How does a small protein hold a surface that is largely greasy but dotted with charge? Oily side chains must cover the greasy part closely enough to keep water out, while the polar and charged groups around it still need suitable partners. A binder that is only oily neglects the second demand, and one that is only polar neglects the first.

The target here is a DNA-binding transcriptional regulator of the ArsR family, from Streptomonospora; the sequence shown may be one domain of it. Structures and binding changes alike come from a computational model judging predicted interfaces, and nothing has been measured.

Target sequence: MLTSEQRLAAIQRLGRALADPTRCRLLLALLEGPDYPAHLAEQLGLTRQNVSNHLACLRECGLVATTARGRQVSYQLVDAALVHALEDLLRVVWGVAQEHLPPGETTPVAAG

Starting binder sequence: NNNESKKEEARRILAIVLLALMFWYGGEWKKIESNKELSEEEKKKAIEKLDKILKELVDEAFRTKKKLAA

The two are predicted to dock like this:
Amino acid sequence: MLTSEQRLAAIQRLGRALADPTRCRLLLALLEGPDYPAHLAEQLGLTRQNVSNHLACLRECGLVATTARGRQVSYQLVDAALVHALEDLLRVVWGVAQEHLPPGETTPVAAG
Amino acid sequence: NNNESKKEEARRILAIVLLALMFWYGGEWKKIESNKELSEEEKKKAIEKLDKILKELVDEAFRTKKKLAA
Repeated sequence: MLTSEQRLAAIQRLGRALADPTRCRLLLALLEGPDYPAHLAEQLGLTRQNVSNHLACLRECGLVATTARGRQVSYQLVDAALVHALEDLLRVVWGVAQEHLPPGETTPVAAG
Repeated sequence: NNNESKKEEARRILAIVLLALMFWYGGEWKKIESNKELSEEEKKKAIEKLDKILKELVDEAFRTKKKLAA
């Protein structure tokens, strides 16, 4: 990204892609590590078709990548910088949310 | 902290801020796009205002990163 305008356009496109709550849940689920569409669908209570469509969108955005694992394809966040940024963002959100939500509803992604 | 530690911290802070802005922008954009009480022209105007705010926040985030890395 070379110019202020190009950076803004990229952020706008990514923001619109992430407007879907299901894509956000999938992105956050992948913080636990690489995973398969079938397992993600089971874990999130979604259909396999729904998960596959959203993972394709995340891949097209450049937020996730795939790895061949024999006959299966796993998905993972594209690089460690994204993982660290999301983890840091969640730590900030967790601190703020404790003023407004009951503790213990989710497993925090906090460094120990 | 040395110069490289300050630059790395500034990059991490910028990444967090930009991710937060992306999520915020997407939510606001979707609220506008899904609002059945707005005409297409009203949606366009609201999105133009949202885009202007995003530009100001992104520009400020990069200015802050530069300041922190110095």

What does the binder face? On the target, Leu8, Ile11, Leu14, Leu18, Leu86 and Leu89 supply the grease, while Arg7, Gln12, Arg16 and Asp88 supply polarity and charge. The binder is a minibinder of 70 residues that meets them with two helices. Its first helix places Leu19, Met22, Phe23 and Trp29 against the target, with Arg12 in a salt bridge to the target's Asp88. Its second helix adds Leu54, Val58 and Phe62. Each mutant below is compared with the reference, the best design so far, and replaces it only when predicted to bind better.

### Position 58

Val58, on the binder's second helix, rests against the target's Ile11. Relative to the reference, would isoleucine in place of Val58 be expected to raise or lower binding?

Raise it, most likely; the predicted gain is clear, and the mutant becomes the reference. Ile58 still meets the target's Ile11 and now also reaches Arg7 and Leu8. The likely reason is size: one more carbon lets an oily side chain cover more of an oily patch.

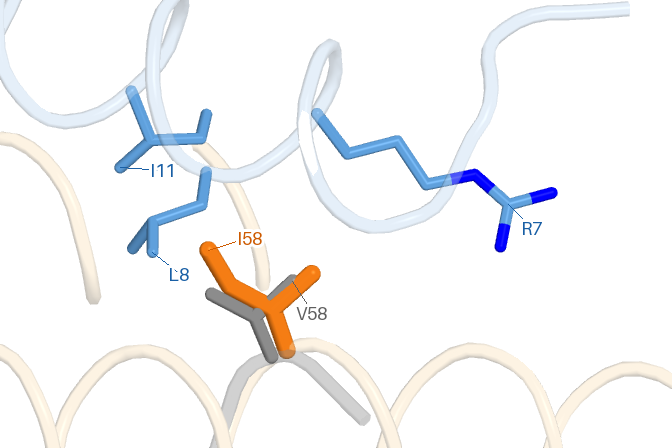
The binder's Ile58 (orange) in place of Val58 (gray), with the target's Arg7, Leu8 and Ile11 in blue. These views use one predicted model apiece and draw its polar contacts as dashes; the text goes by what most predictions agree on, which may be fewer bonds.

### Position 54

Leu54 lies one helical turn before Ile58 and presses on the target's Leu8 and Ile11. With glutamine in place of Leu54, does binding go up, down or stay flat?

Down, and by a large margin, in the prediction. The reference keeps Leu54. The model no longer places the mutant reliably, so there are no new contacts to read. Glutamine is about as long as leucine but polar, and burying its amide against two oily residues probably costs more than it returns.

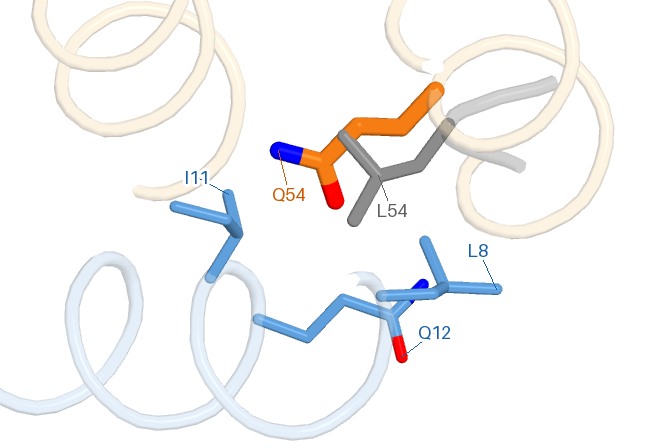
The binder's Gln54 in place of Leu54, with the target's Leu8, Ile11 and Gln12.

### Position 25

Tyr25, on the binder's first helix, lies against the target's Gln12 and hydrogen-bonds to its Arg16. Suppose someone claims that the mutant with aspartate in place of Tyr25 is a better binder than the reference. Is that a claim to agree with?

No; it is predicted to bind far worse, and Tyr25 stays. Opposite charge near Arg16 might look attractive, but the model finds no dependable position for the aspartate. A plausible reading is that a short acid cannot replace the broad ring that covers Gln12.

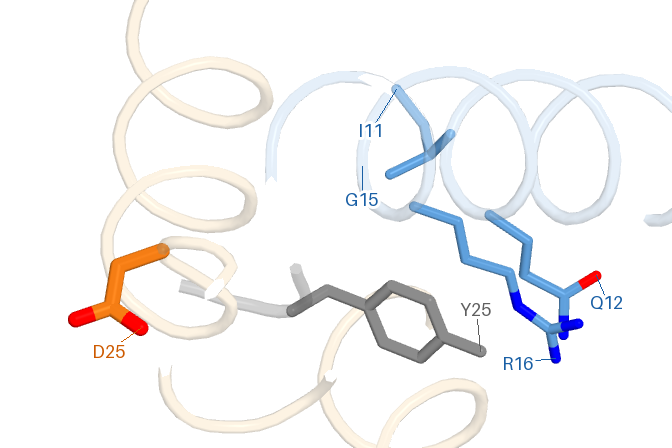
The binder's Asp25 in place of Tyr25, laid onto the earlier design's pose, with the target's Ile11, Gln12, Gly15 and Arg16.

### Position 62

Phe62, toward the end of the binder's second helix, lies on the target's Arg7. Is aspartate in place of Phe62 a gain-of-affinity replacement?

No, it greatly reduces the predicted affinity, and the reference is unchanged. This happens even though Asp62 forms a salt bridge with Arg7, and the side chain of the binder's Lys30 gains a hydrogen bond to the backbone of the target's Ala19. The new charge pair seemingly does not repay the loss of a large aromatic surface. A salt bridge in a model is no guarantee of a stronger interface.

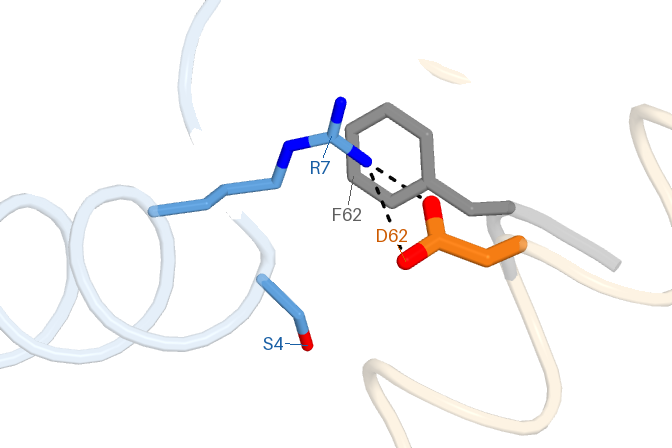
The binder's Asp62 in place of Phe62, with the target's Ser4 and Arg7.

### Positions 30 and 55

Lys30 touches the target's Ala19 from the first helix, and Lys55 touches its Leu8 from the second. Is a double replacement, methionine for Lys30 and leucine for Lys55, likely to strengthen binding?

No, it probably weakens it; the predicted loss is plain, though not among the largest, and both lysines stay. Met30 still touches Ala19 and Leu55 still touches Leu8, so the contacts do not explain the result. Nor can the pair show which replacement is to blame.

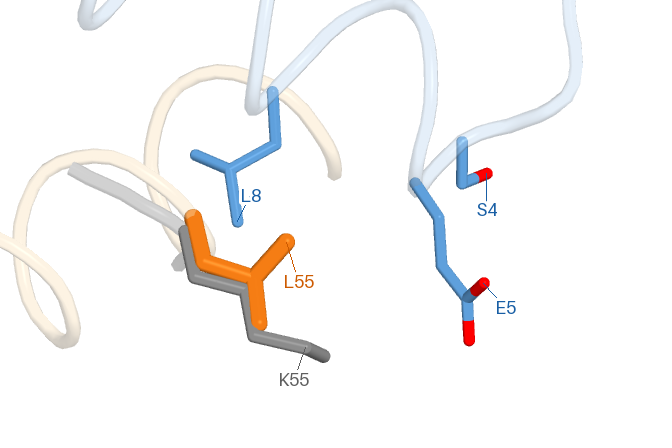
The binder's Leu55 in place of Lys55, with the target's Ser4, Glu5 and Leu8.

### Positions 19, 20 and 54

Leu19 covers the target's Ala85 and Leu86, its neighbor Ala20 only grazes Leu89, and Leu54 covers Leu8 and Ile11. Relative to the reference, would phenylalanine at 19, serine at 20 and histidine at 54, all together, be expected to raise or lower binding?

Lower it, most likely, and severely. None of the three is carried forward. The model offers no trustworthy pose for any of the new side chains. Histidine at 54 again puts a polar group where leucine met grease, which may well contribute, but the trial cannot divide the blame.

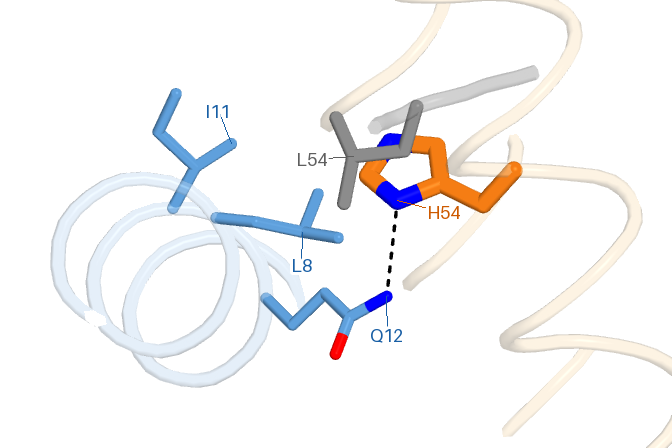
The binder's His54 in place of Leu54, with the target's Leu8, Ile11 and Gln12.

### Positions 19, 22 and 54

Here Leu19 and Leu54 have the contacts just described, and Met22 sits between the target's Ile11 and Leu14. With alanine at 19, glutamine at 22 and lysine at 54, is binding up, down or flat?

Down, with a large predicted loss, so the reference stands. Once more the interface is not modelled with confidence. Together the replacements trim one oily side chain and make two others polar or charged, which probably strips the oily contact of much of its cover. How much each one matters remains unknown.

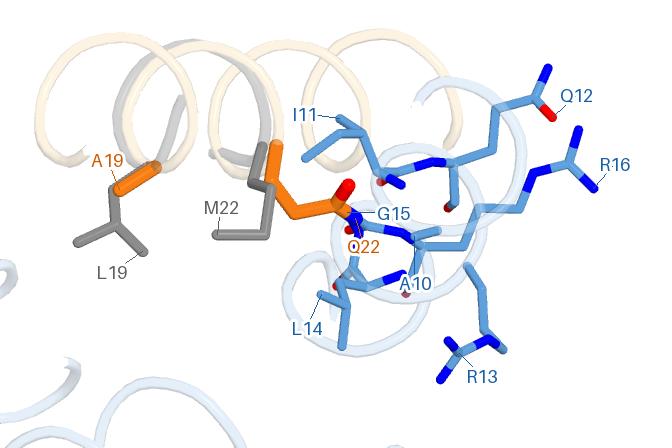
The binder's Ala19 and Gln22 in place of Leu19 and Met22, laid onto the earlier design's pose, with the target's Ala10, Ile11, Gln12, Arg13, Leu14, Gly15 and Arg16.

### Position 51

Asp51, near the start of the binder's second helix, hydrogen-bonds to the target's Gln12. Consider the claim that the mutant with asparagine in place of Asp51 is a better binder than the reference. Agree or disagree?

Disagree; it is predicted to be about equal, and Asp51 remains. Asn51 keeps the hydrogen bond to Gln12, while the one between the binder's Tyr25 and the target's Arg16 disappears. Asparagine matches aspartate in size but has no charge, so the negative charge itself is probably not essential here.

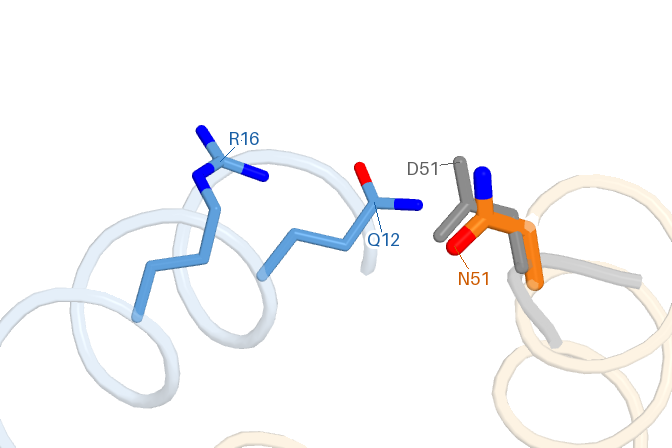
The binder's Asn51 in place of Asp51, with the target's Gln12 and Arg16.

### Positions 51 and 56

Asp51 still bonds to the target's Gln12, while Glu56, on the same helix, has no lasting contact with the target. Is serine for Asp51 combined with lysine for Glu56 a gain-of-affinity pair?

Yes, the predicted affinity improves clearly, and both replacements enter the reference. Ser51 keeps the hydrogen bond to Gln12, Lys56 touches nothing on the target, and the bond from Tyr25 to Arg16 is lost again. The contacts therefore do not account for the gain, and neither replacement can claim it alone.

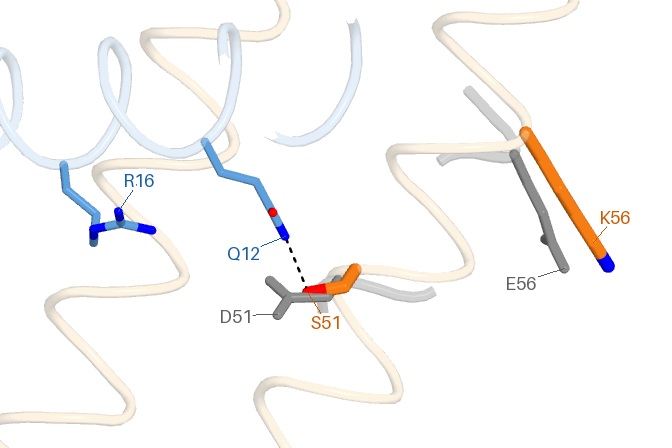
The binder's Ser51 and Lys56 in place of Asp51 and Glu56, with the target's Gln12 and Arg16.

### Positions 22, 25 and 26

In the new reference, Met22 lies on the target's Ile11 and Leu14, Tyr25 lies on Gln12, and Gly26 skims past Gly15, Arg16 and Ala19. Is a mutant with leucine at 22, serine at 25 and threonine at 26 likely to bind more strongly?

No, it probably binds much more weakly, and the reference does not move. The predicted pose is too uncertain to supply contacts. Serine removes the tyrosine ring, and threonine adds bulk where glycine passes close to the target; either could hurt, but the trial does not separate them.

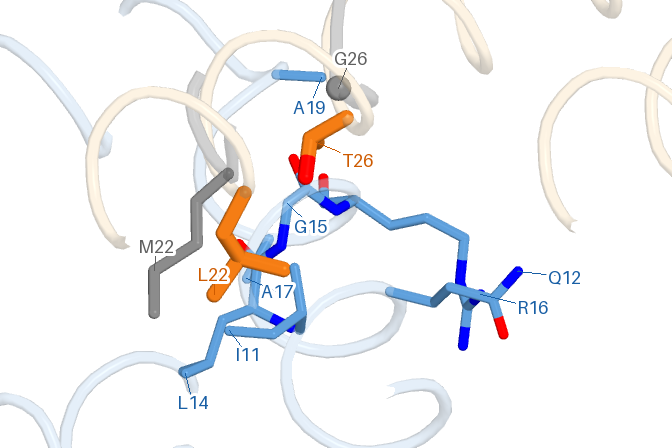
The binder's Leu22 and Thr26 in place of Met22 and Gly26, laid onto the earlier design's pose, with the target's Ile11, Gln12, Leu14, Gly15, Arg16, Ala17 and Ala19.

### Positions 20 and 23

Ala20 grazes the target's Leu89, and Phe23 sits among Leu18, Leu86 and Leu89. Relative to the reference, would leucine at both positions be expected to raise or lower binding?

Lower it, most likely, by a wide margin, so Ala20 and Phe23 stay. Neither new leucine holds a lasting contact. Nearby, the binder's Ile16 lets go of the target's Asp88, and Leu19 lets go of Leu86. Leucine is oily but smaller than phenylalanine and has no ring, which may leave this patch poorly covered; the added bulk at 20 could also disturb the fit.

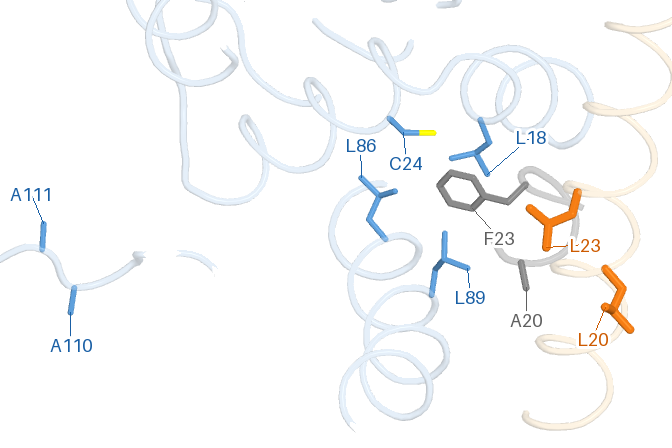
The binder's Leu20 and Leu23 in place of Ala20 and Phe23, with the target's Leu18, Cys24, Leu86, Leu89, Ala110 and Ala111.

### Positions 20, 54 and 58

Ala20 again grazes the target's Leu89, Leu54 covers Leu8 and Ile11, and Ile58 spans Arg7, Leu8 and Ile11. With leucine at 20, alanine at 54 and tyrosine at 58, does binding go up, down or stay flat?

Down, and far down, in the prediction; nothing is carried forward. The model cannot settle where these side chains go. Alanine is oily enough but much smaller than leucine, so lost cover at 54 is one likely factor among three that cannot be untangled.

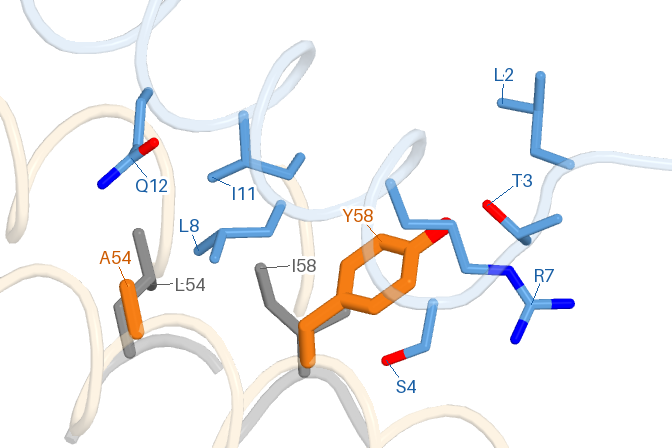
The binder's Ala54 and Tyr58 in place of Leu54 and Ile58, laid onto the earlier design's pose, with the target's Leu2, Thr3, Ser4, Arg7, Leu8, Ile11 and Gln12.

### Positions 16, 22 and 55

Ile16 rests on the target's Asp88, Met22 on Ile11 and Leu14, and Lys55 on Leu8. The claim is that valine at 16, alanine at 22 and leucine at 55 together make a better binder than the reference. Is it a fair one?

Yes, the mutant is predicted to bind better, and all three replacements join the reference. Val16 now meets Ala85 and Leu89 as well as Asp88, and Leu55 meets Ser4 as well as Leu8. Ala22 keeps Leu14 but gives up Ile11. More oily contact at 16 and 55 may outweigh what is lost at 22, though the three are not tested apart. Leu55 also appeared in the weaker pair with Met30, which casts some suspicion on Met30 without proving it.

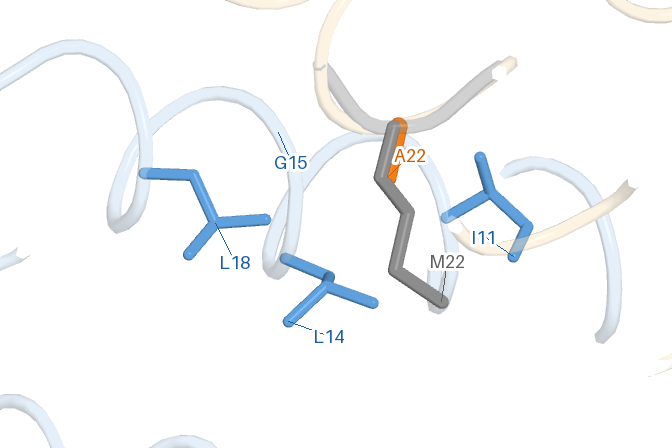
The binder's Ala22 in place of Met22, with the target's Ile11, Leu14, Gly15 and Leu18.

### Positions 17 and 60

Val17 and Glu60 have no lasting contact with the target. Is threonine for Val17 with lysine for Glu60 a gain-of-affinity pair?

No, the predicted affinity is essentially unchanged, and the reference keeps Val17 and Glu60. The new side chains do not engage the target either. Changes in polarity and charge probably matter little to binding this far from the contact surface.

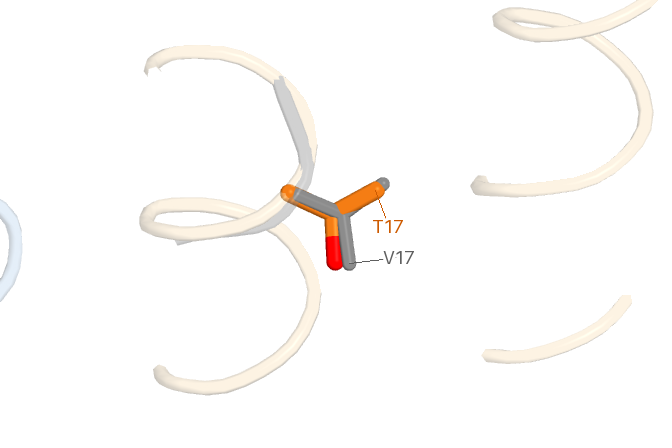
The binder's Thr17 in place of Val17, with no target residue close enough to be drawn.

### Positions 11, 28 and 66

Arg11, Glu28 and Lys66 likewise stand clear of the target. Is a mutant with glutamate at 11, histidine at 28 and glutamate at 66 likely to bind more strongly?

Probably not; the prediction is neutral, and the reference stays as it is. No new contact forms. Even reversing the charge at 11 and 66 leaves the modelled binding about where it was, as might be expected of side chains that do not meet the target.

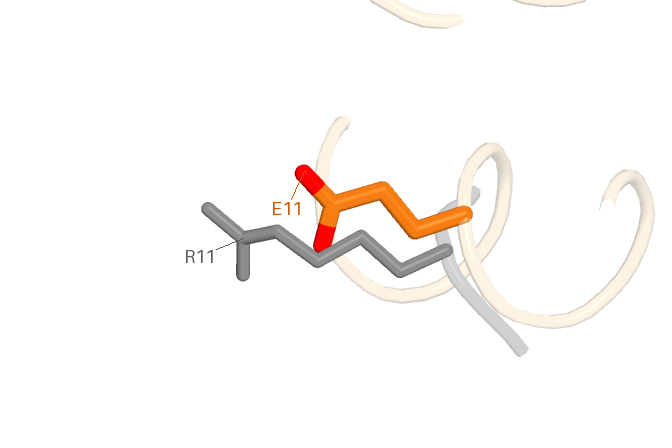
The binder's Glu11 in place of Arg11, with no target residue close enough to be drawn.

### Positions 19 and 23

Leu19 covers the target's Ala85, Leu86 and Leu89, and Phe23 covers Leu18 and Leu89. Relative to the reference, would phenylalanine at 19 and methionine at 23 be expected to raise or lower binding?

Lower it, most likely, and heavily; both original residues stay. Phe19 does find oily partners in Leu14, Leu18, Leu86 and Leu89, but Met23 only brushes Leu18, and the salt bridge from the binder's Arg12 to the target's Asp88 is gone. Moving the ring from 23 to 19 evidently does not preserve the predicted interface, perhaps because the two sites differ in the size they accept.

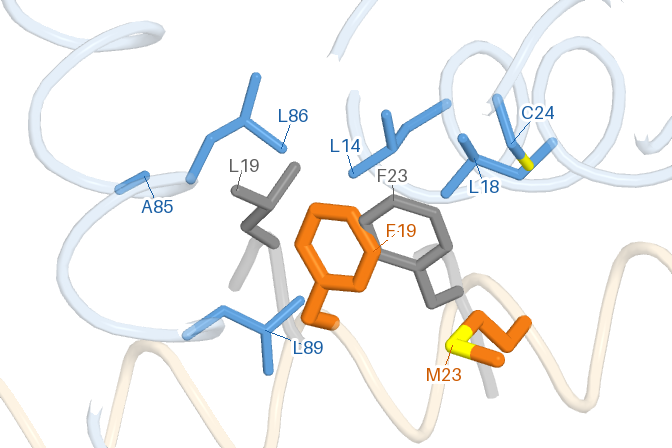
The binder's Phe19 and Met23 in place of Leu19 and Phe23, with the target's Leu14, Leu18, Cys24, Ala85, Leu86 and Leu89.

### Positions 25, 26 and 62

Tyr25 lies on the target's Gln12, Gly26 skims Gly15, Arg16 and Ala19, and Phe62 lies on Arg7. With leucine at 25, alanine at 26 and histidine at 62, is binding up, down or flat?

Down, by a large predicted margin, and the reference holds. No contacts can be read with confidence. The mutant loses tyrosine's ring and hydroxyl and swaps phenylalanine for a smaller, more polar ring, either of which may hurt; the part played by Ala26 is unknown.

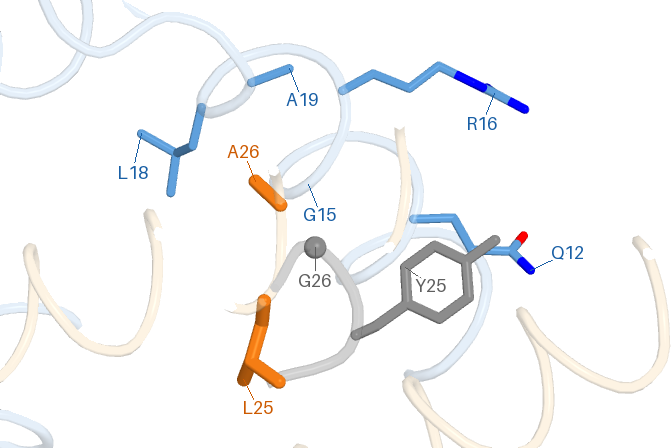
The binder's Leu25 and Ala26 in place of Tyr25 and Gly26, with the target's Gln12, Gly15, Arg16, Leu18 and Ala19.

### Positions 23, 29 and 55

Phe23 covers the target's Leu18 and Leu89, Trp29 covers Arg16 and Ala19, and Leu55 covers Ser4 and Leu8. Would a mutant with methionine at 23, phenylalanine at 29 and isoleucine at 55 be a better binder than the reference?

No; it is predicted to be far worse, and none of the three is kept. Met23 merely skims Leu18 and Leu89, Phe29 keeps Arg16 but loses Ala19, and Ile55 holds the same partners as Leu55. The likelier causes are therefore the smaller aromatic at 29 and the missing ring at 23, though the trial does not isolate either.

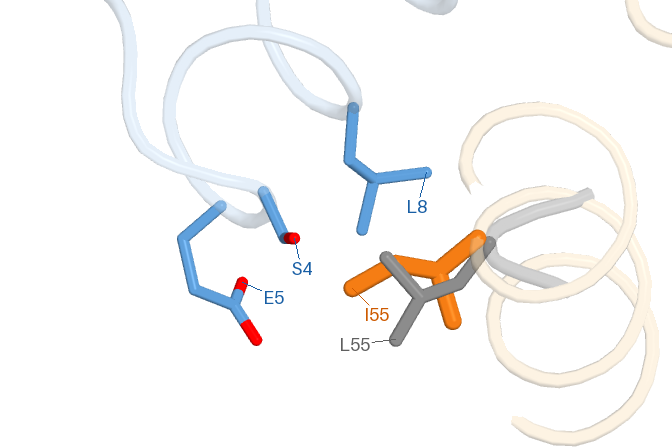
The binder's Ile55 in place of Leu55, with the target's Ser4, Glu5 and Leu8.

### The design that remains

Which design stands at the end? It is the one carrying Val16, Ala22, Ser51, Lys56, Leu55 and Ile58, and it is predicted to bind far better than the starting binder.

Final binder sequence: NNNESKKEEARRILAVVLLALAFWYGGEWKKIESNKELSEEEKKKAIEKLSKILLKLIDEAFRTKKKLAA

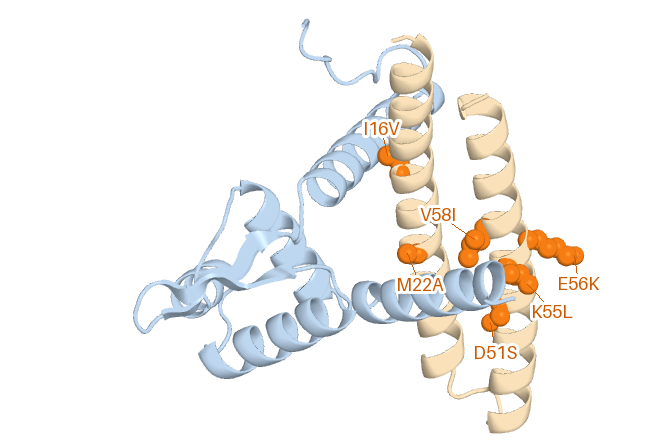
The whole final complex, with the target in pale blue, the binder in pale orange, and the side chains that differ from the start as orange spheres.

### What this target wants from a binder

Where should the oily side chains go? The predictions favor leucine at 54, over the target's Leu8 and Ile11: glutamine alone is very costly there, and histidine, lysine and alanine all appear in failing combinations. They favor isoleucine over valine at 58. Leucine at 19 and phenylalanine at 23 look important against Leu18, Leu86 and Leu89, although both were only ever changed in company. Valine at 16, alanine at 22 and leucine at 55 are favored as a set.

Where do rings matter? Tyrosine at 25, over Gln12, and phenylalanine at 62, over Arg7, each fare far worse as aspartate. Tryptophan at 29, over Arg16 and Ala19, is probably worth keeping, on weaker evidence.

What of polarity? A small polar residue at 51 can hold Gln12 without a negative charge, and serine there is favored together with lysine at 56. Arg12 pairs with Asp88 in the final model, but was never itself replaced. The hydrogen bond from Tyr25 to Arg16 seems dispensable, since it vanishes in mutants that hold steady or improve.

What is best avoided? The predictions speak against charge at 25 and 62 and polar groups at 54, even when a new salt bridge seems to be on offer. Extra bulk at 20 and 26 is suspect but unproven. Positions 11, 17, 28, 60 and 66, away from the target, appear free to vary, at least in the replacements tried.